The target is a bacterial addiction module antidote protein of the HigA family.

Target sequence: MTQDKRTEVISHPGEILKEEFLDELDVSISQLAGAIDVTRARVNEIVRGKRGITADTALRFGLFFKTSPEFWMNLQRQYDLVLAASKLVDILPTLRHIDEIRVR

Starting nanobody, numbered sequentially rather than by an antibody scheme: QVQLVESGGGLVQAEGSLRLSCLVSGDVLAYYILGWYRQAPGKQREFVARIASGGGTIYADSVRGRFTISKDNSKKTLYLQMGSLQPEDTAVYYCRLLQDNIYWGQGTQVTVSS

This is the structural model for those sequences.
């Protein structure tokens, strides 16, 4: 069985923002916040892992960093799924498939 | 699983040109960032240029106007066209993919003689 990244705990998208964008491109939290017209607190909370990336944020980051907005949404989606799966590890195997209840 | 293989490095005289290639194989996602990085002897690896899956590009200030990053989606190949090369550009050049994880190539040596 090949490695499945969805079953591992991964970094919050804010860590990717900090390490692979802000630090690498020498952009401060204040510069980013000013450039995309959001508060410094909003950006700081994302960097610290206390706030997720919404579609609004993904569009602003996509424009500024010249990525697709979907790049940011996919980082958030993957984080959310991996985190939820880890919390549900004991529950998911007990749940039923549709075929276990559907007649015909 | 992703593999990155760089090629095209070599020895070139100052003011010369060189084109690096990076063949990307394996499970590449629809949304990603490919980039070139370099490491000179005794120095930290540094950013050179990156290109997002949608085509947006960013360059380090030291190479802006001299280097051009591009990709060919059909060949799954990333390129770095390097012009006006100087001895300070001497380094091992690495390809990097950022998508669900960070993947690195093994590097290709570029040496610029004066």
């Amino acid at each position: 069985m090949t490695q499945d990244k969805r079953t591992e705990v991964i970094s919050h998208p804010g860590e990717i923002l900090k390490e692979e964008f802000l630090d690498e491109l020498d952009v401060s939290i204040s510069q980013l916040a000013g450039a995309i017209d959001v508060t410094r607190a909003r950006v700081n909370e994302i960097v610290r892992g206390k706030r997720g990336i919404t579609a609004d944020t993904a569009l602003r980051f996509g424009l500024f960093f010249k990525t697709s907005p979907e790049f940011w949404m996919n980082l958030q989606r993957q984080y959310d799924l991996v985190l939820a799966a880890s919390k549900l590890v004991d529950i998911l195997p007990t749940l039923r498939h549709i075929d276990e209840i559907r007649v015909r | 699983q992703v593999q990155l293989v760089e090629s095209g490095g070599g020895l070139v005289q100052a003011e010369g040109s060189l084109r690096l290639s990076c063949l990307v194989s394996g499970d590449v996602l629809a949304y990603y960032i490919l980039g070139w990085y370099r490491q000179a002897p005794g120095k930290q690896r540094e950013f050179v240029a990156r290109i997002a899956s949608g085509g947006g590009t960013i360059y380090a200030d030291s190479v802006r106007g001299r280097f051009t990053i591009s990709k060919d989606n059909s060949k799954k190949t990333l390129y770095l066209q390097m012009g006006s090369l100087q001895p300070e550009d001497t380094a091992v050049y690495y390809c990097r993919l950022l998508q669900d994880n960070i993947y690195w190539g093994q590097g290709t040596q570029v040496t610029v003689s004066s």

All structures and binding effects described here were computed, not measured.

## Round 1: positions 31 and 101

After the binder changes Y31->H/N101->Q, predicted binding moved upward from the starting baseline. In CDR1, H31 kept the tyrosine's packing against target S68, E70 and F71 and added a hydrogen bond to S68. Position 101, in CDR3, had no stable contact either way. The compact polar ring is the likelier cause, though it was not tested alone. Both changes entered the baseline.

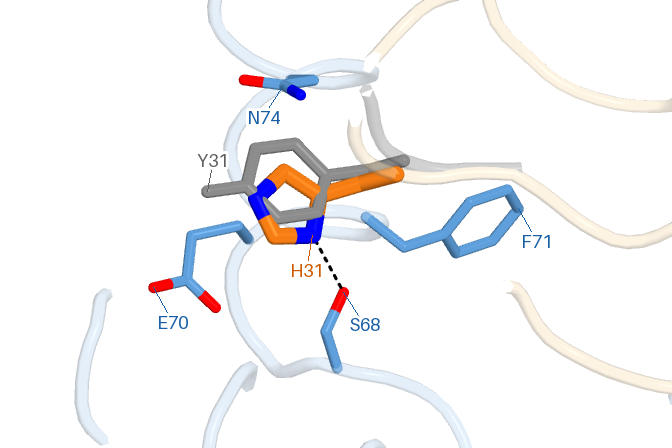
Y31->H near target S68, E70 and F71, with the old side chain gray, the new one orange and target residues blue. In every panel, a dashed line is a polar contact in that particular model; only those that persist from model to model count as bonds in the text.

## Round 2: positions 50 and 56

R50->Y/G56->Q, both in CDR2, made the predicted interaction far weaker, and no reliable pose emerged. R50 had formed a salt bridge with target E24 and a hydrogen bond to the E20 backbone, whereas G56 only grazed target K66. Removing a positive charge from this acidic site was the more plausible cause.

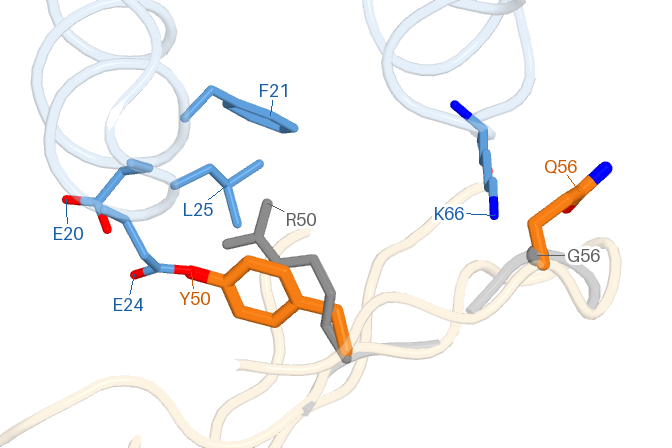
R50->Y/G56->Q laid onto the earlier pose, near target E20, E24 and K66.

## Round 3: position 96

R96->Y, in CDR3, was a probable large impairment. The arginine had formed salt bridges with target E20 and E24. In a shifted pose, the tyrosine instead packed against and hydrogen-bonded to target Q78. Binder Y37 and R50 lost their bonds to E24, and I102 left E20. One neutral contact apparently could not replace this network.

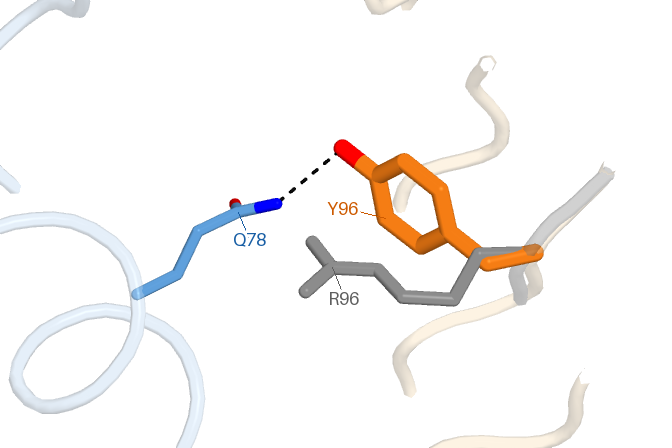
R96->Y near target Q78, with the old binder laid onto the new pose.

## Round 4: positions 100 and 102

The predicted consequence of D100->I/I102->F was greatly weakened binding, without a dependable pose. In CDR3, D100 had scarcely reached target Q78, while I102 had rested against target E20. A bulky ring may have fitted poorly there, but either change could have been responsible.

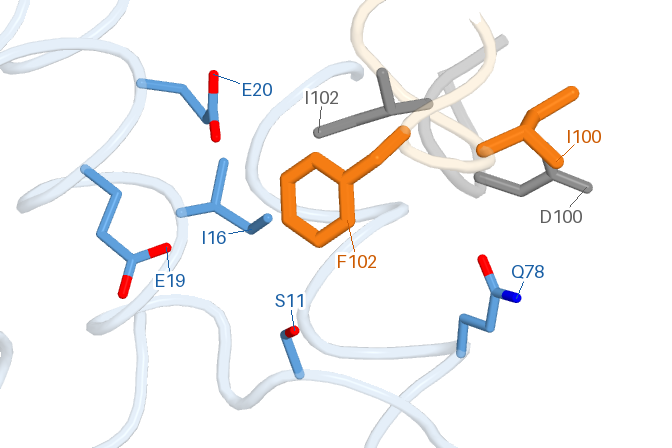
D100->I/I102->F laid onto the earlier pose, near target E20 and Q78.

## Round 5: positions 50 and 58

For R50->N/I58->L, the prediction was binding far below the baseline. No trustworthy pose remained. Asparagine is too short and neutral to reproduce the salt bridge to target E24, and leucine reshaped a CDR2 side chain that had packed on target L25 and F65. Suspicion again fell on losing R50.

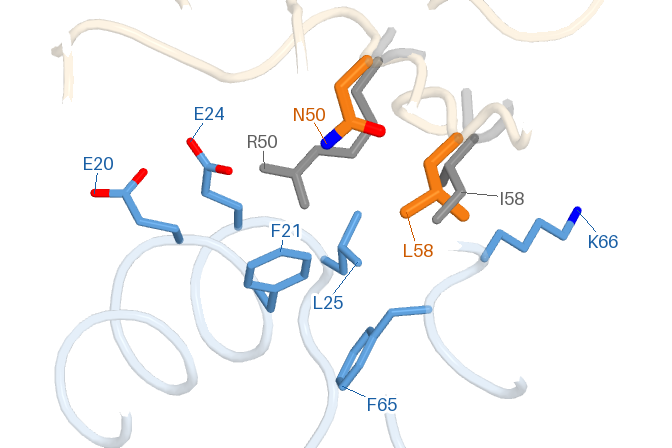
R50->N/I58->L near target E20, E24, L25 and F65.

## Round 6: positions 96 and 98

Modelled binding fell steeply after R96->H/L98->Y, leaving the pose uncertain. Histidine, short and mostly uncharged, is a poor partner for target E20 and E24. Tyrosine may also have crowded the spot where L98, in CDR3, had met target F21 and F71.

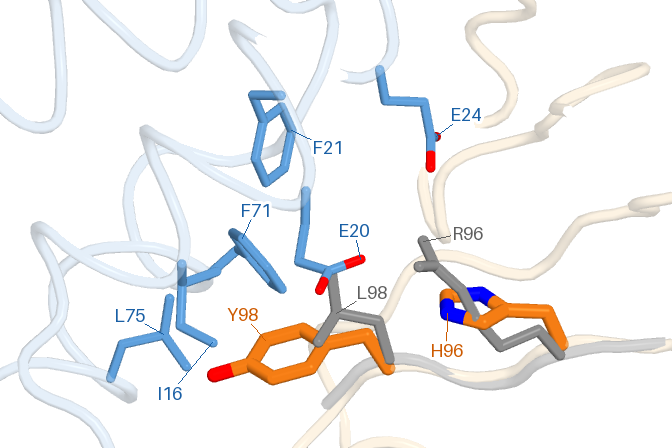
R96->H/L98->Y laid onto the earlier pose, near target E20, F21, E24 and F71.

## Round 7: position 100

D100->T made the predicted interaction stronger. Where aspartate had only brushed target Q78, threonine packed against N74 and Q78 and hydrogen-bonded to Q78. A small, uncharged side chain probably settled more easily against these neutral amides. T100 joined the baseline.

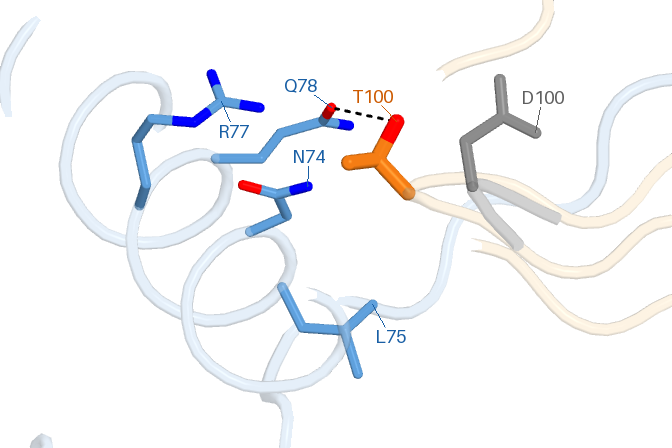
D100->T near target N74 and Q78.

## Round 8: position 56

G56->L was probably a wash. Leucine packed against target K66, which glycine had hardly touched, and binder I58 also gained contact with it. Packing on a flexible lysine may be worth little. The baseline kept G56.

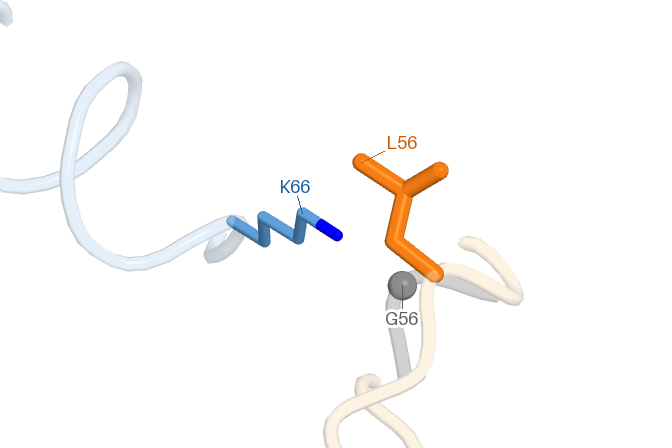
G56->L beside target K66.

## Round 9: positions 57 and 101

T57->H/Q101->N led to much weaker predicted binding and no convincing pose. T57, in CDR2, had made a backbone hydrogen bond to target K66, and Q101 had only skimmed target Q78. Histidine could in principle keep a backbone bond, so the contacts did not explain the loss.

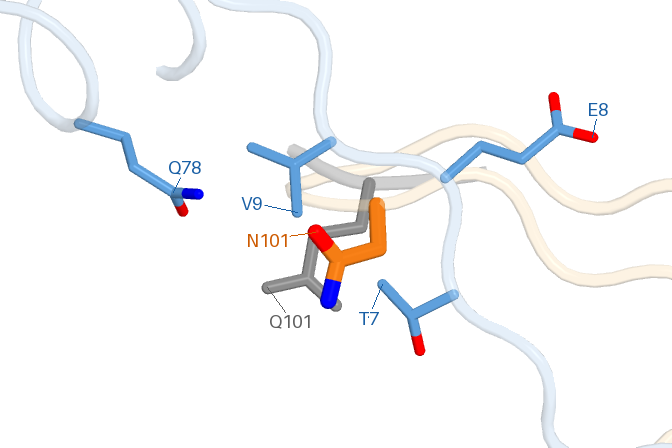
Q101->N laid onto the earlier pose, near target V9 and Q78.

## Round 10: positions 31 and 100

H31->F/T100->P was predicted to bind more weakly than the baseline. F31 kept its packing but could not hydrogen-bond to target S68. P100 lost the bond to target Q78 and traded packing on N74 for L75. As the pose shifted, binder A52 and I58 gained packing on target T67 and F65, respectively, while I102 left E20. The added packing apparently did not cover the losses.

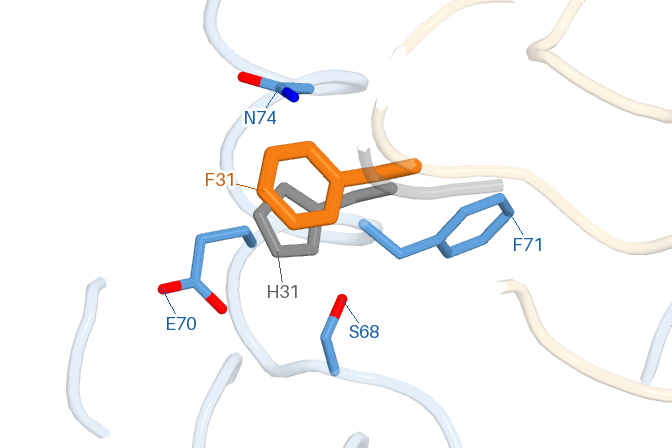
H31->F near target S68, E70 and F71.

## Round 11: position 52

After A52->D, in CDR2, computed binding moved neither up nor down appreciably. Alanine had lain just within reach of target K66 and T67; aspartate packed against both and hydrogen-bonded to the S68 backbone. The cost of stripping water from a carboxylate may have offset the gain. A52 stayed.

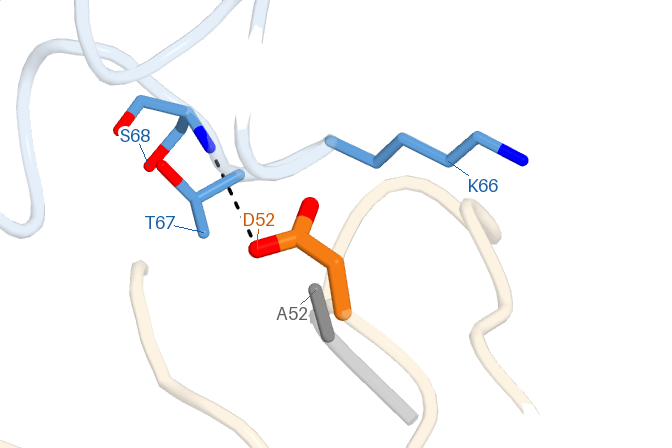
A52->D near target K66, T67 and S68.

## Round 12: positions 96 and 100

R96->S/T100->V weakened the modelled interaction. In this baseline, R96 formed a salt bridge with target E20 alone, and serine held no lasting contact. Valine kept the packing on target N74 and Q78 but lacked the hydroxyl to bond with Q78. Binder I102 again left E20. The result fitted a need for positive charge at 96, without isolating it.

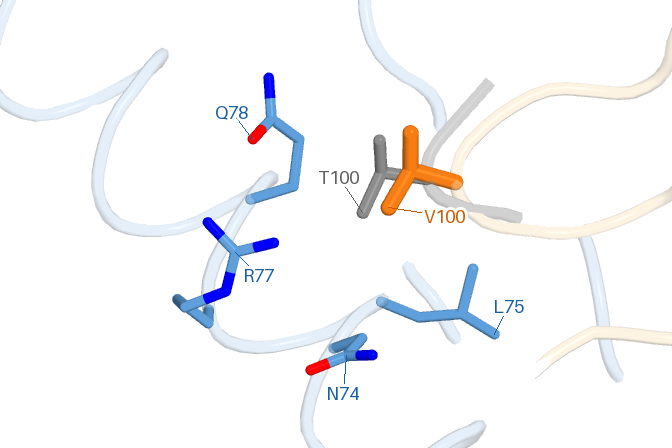
T100->V near target N74 and Q78.

## Round 13: positions 29 and 102

L29->W/I102->R was a probable impairment. In CDR1, tryptophan reached target N74 and R77, where leucine had made no consistent contact. R102 kept the packing on target E20 and added salt bridges to E19 and E20. These gains did not explain the decline: more contacts need not mean a better design.

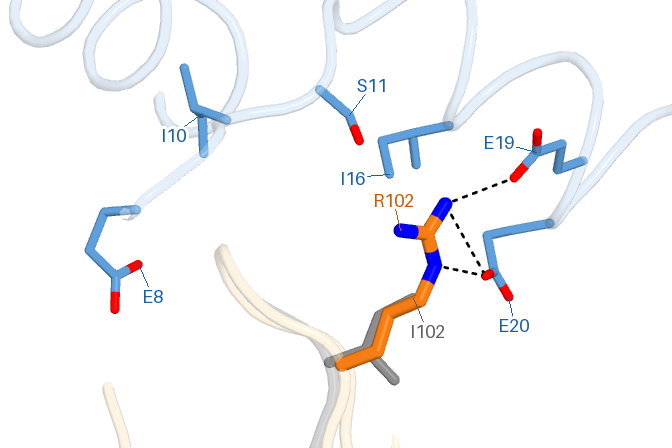
I102->R near target E19 and E20.

## Round 14: positions 100 and 101

T100->P/Q101->G roughly preserved predicted binding, and the baseline stayed. Proline retained the packing on target N74 and Q78 without the hydrogen bond, while position 101 remained marginal. Packing at 100 may therefore matter more than that bond. This also cast suspicion on H31->F in round 10, although G101 could have helped accommodate proline here.

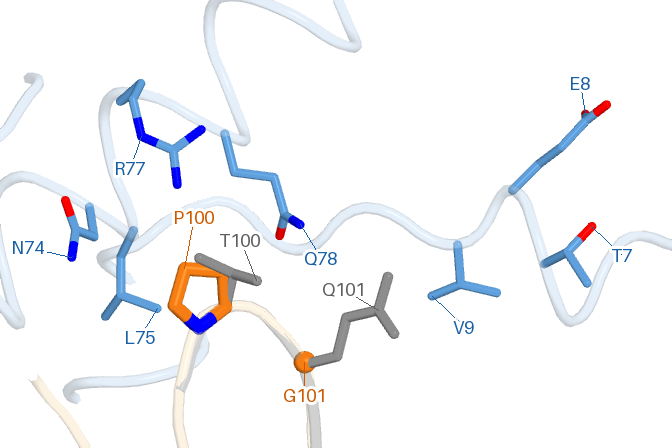
T100->P/Q101->G near target N74 and Q78.

## Round 15: positions 102 and 103

The prediction for I102->L/Y103->F was far weaker binding, with no credible pose. I102 had packed on target E20, while Y103, at the end of CDR3, had no persistent target contact. The contacts offered little reason for so large an effect from two conservative changes.

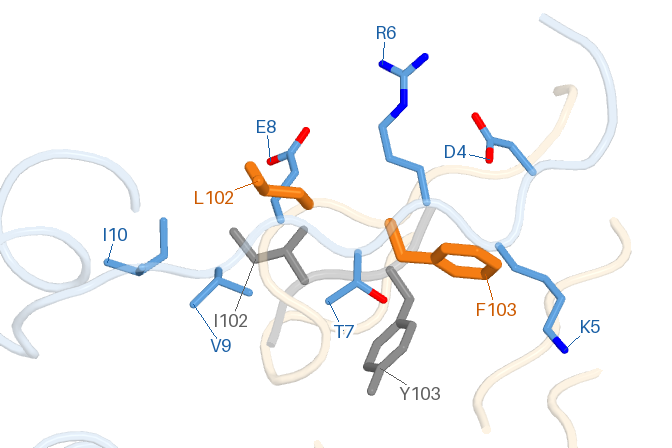
I102->L/Y103->F laid onto the earlier pose, near target R6, T7 and E8.

## Round 16: position 98

Computed binding moved downward after L98->V. Leucine had spanned target I16, F21 and F71, but valine reached only F71. Although binder R50 gained packing on F21, the shorter side chain probably left this hydrophobic patch underfilled.

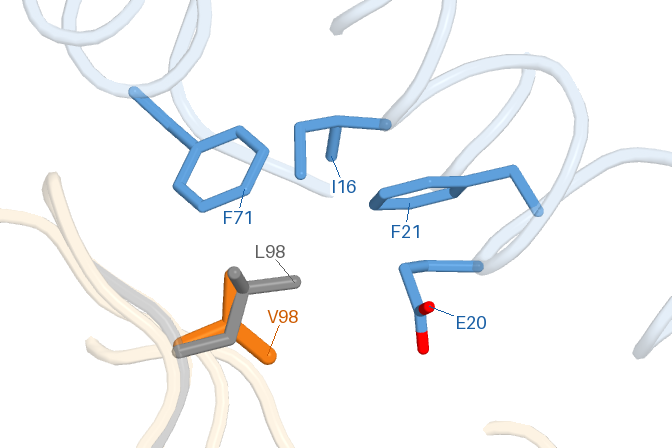
L98->V near target I16, F21 and F71.

## Round 17: positions 96 and 101

R96->K/Q101->N strengthened the predicted interaction. Lysine kept the salt bridge to target E20, and binder R50 gained packing on target F21 and L25, perhaps given room by its slimmer neighbor. N101, the starting residue, lost the faint contact with target Q78. Neither change was isolated, and both entered the baseline. Tolerance of N101 here pointed to T57->H as the problem in round 9.

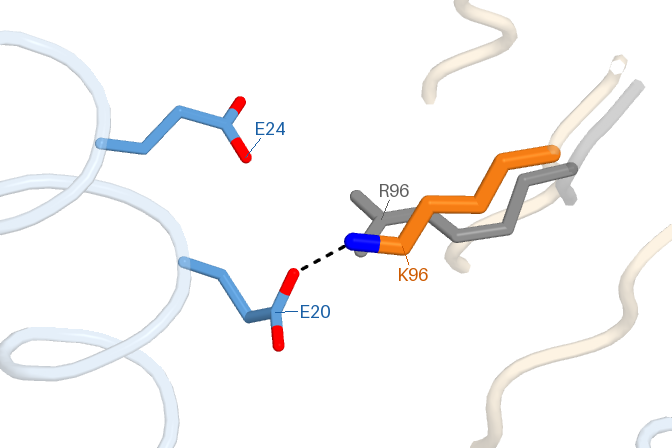
R96->K near target E20 and E24.

## Round 18: position 50

R50->V was a probable severe impairment. Valine made no stable contact, giving up the salt bridge to target E24, the hydrogen bond to the E20 backbone and the packing on F21 and L25. Binder K96 picked up E24, but that did not compensate. This single change supported the earlier inference that position 50 needed arginine's reach and charge.

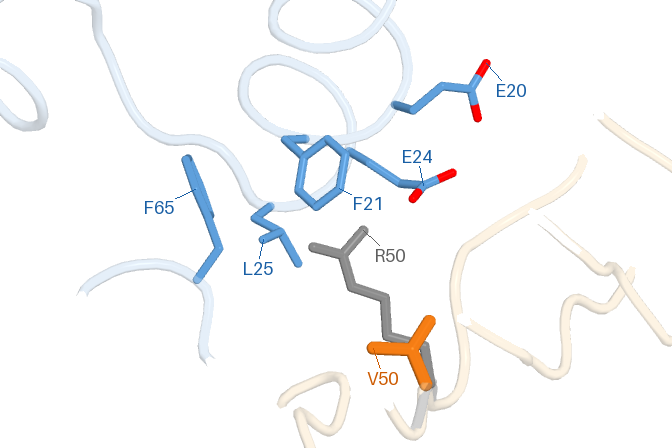
R50->V near target E20, F21, E24 and L25.

## Round 19: position 103

Y103->A sharply weakened predicted binding, and no pose could be assigned with confidence. In this baseline, Y103 packed against target R6. Alanine removed that aromatic surface and possibly some support for CDR3 itself. The baseline kept Y103.

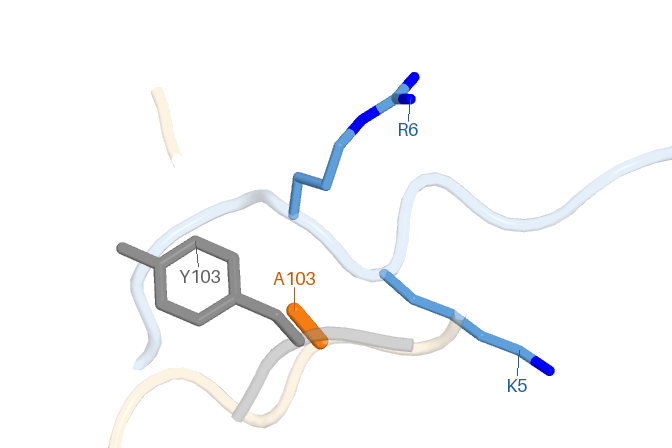
Y103->A laid onto the earlier pose, near target K5 and R6.

## What the target wants from a binder

The best design came from round 17 and differed from the start by Y31->H/R96->K/D100->T. It had a confidently modelled interface and was predicted to bind far better than the starting nanobody.

Final sequence: QVQLVESGGGLVQAEGSLRLSCLVSGDVLAHYILGWYRQAPGKQREFVARIASGGGTIYADSVRGRFTISKDNSKKTLYLQMGSLQPEDTAVYYCKLLQTNIYWGQGTQVTVSS

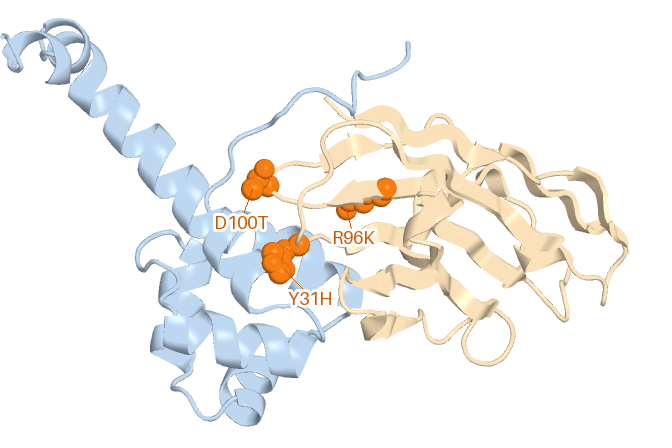
The final complex, with the target pale blue, the binder pale orange and side chains that differ from the start as orange spheres.

The predictions favor long, positive side chains facing target E20 and E24: arginine at binder position 50 and lysine or arginine at 96, with framework Y37 hydrogen-bonding to E24. Beside these, binder I33, F47, I58 and L98 cover the hydrophobic surface of target F21, L25 and F71, and position 98 needs leucine's reach.

Around this core, the predictions favor histidine at 31 for target S68 and a compact neutral residue such as threonine at 100 for target N74 and Q78. They also support keeping binder T57, I102 and Y103, against target K66, E20 and R6 respectively, although only Y103 was tested alone.

The changes to avoid are removing the charge at 50 or 96, shortening 98 and stripping the ring from 103. Extra contacts from 52 or 56 near target K66 brought no clear predicted benefit.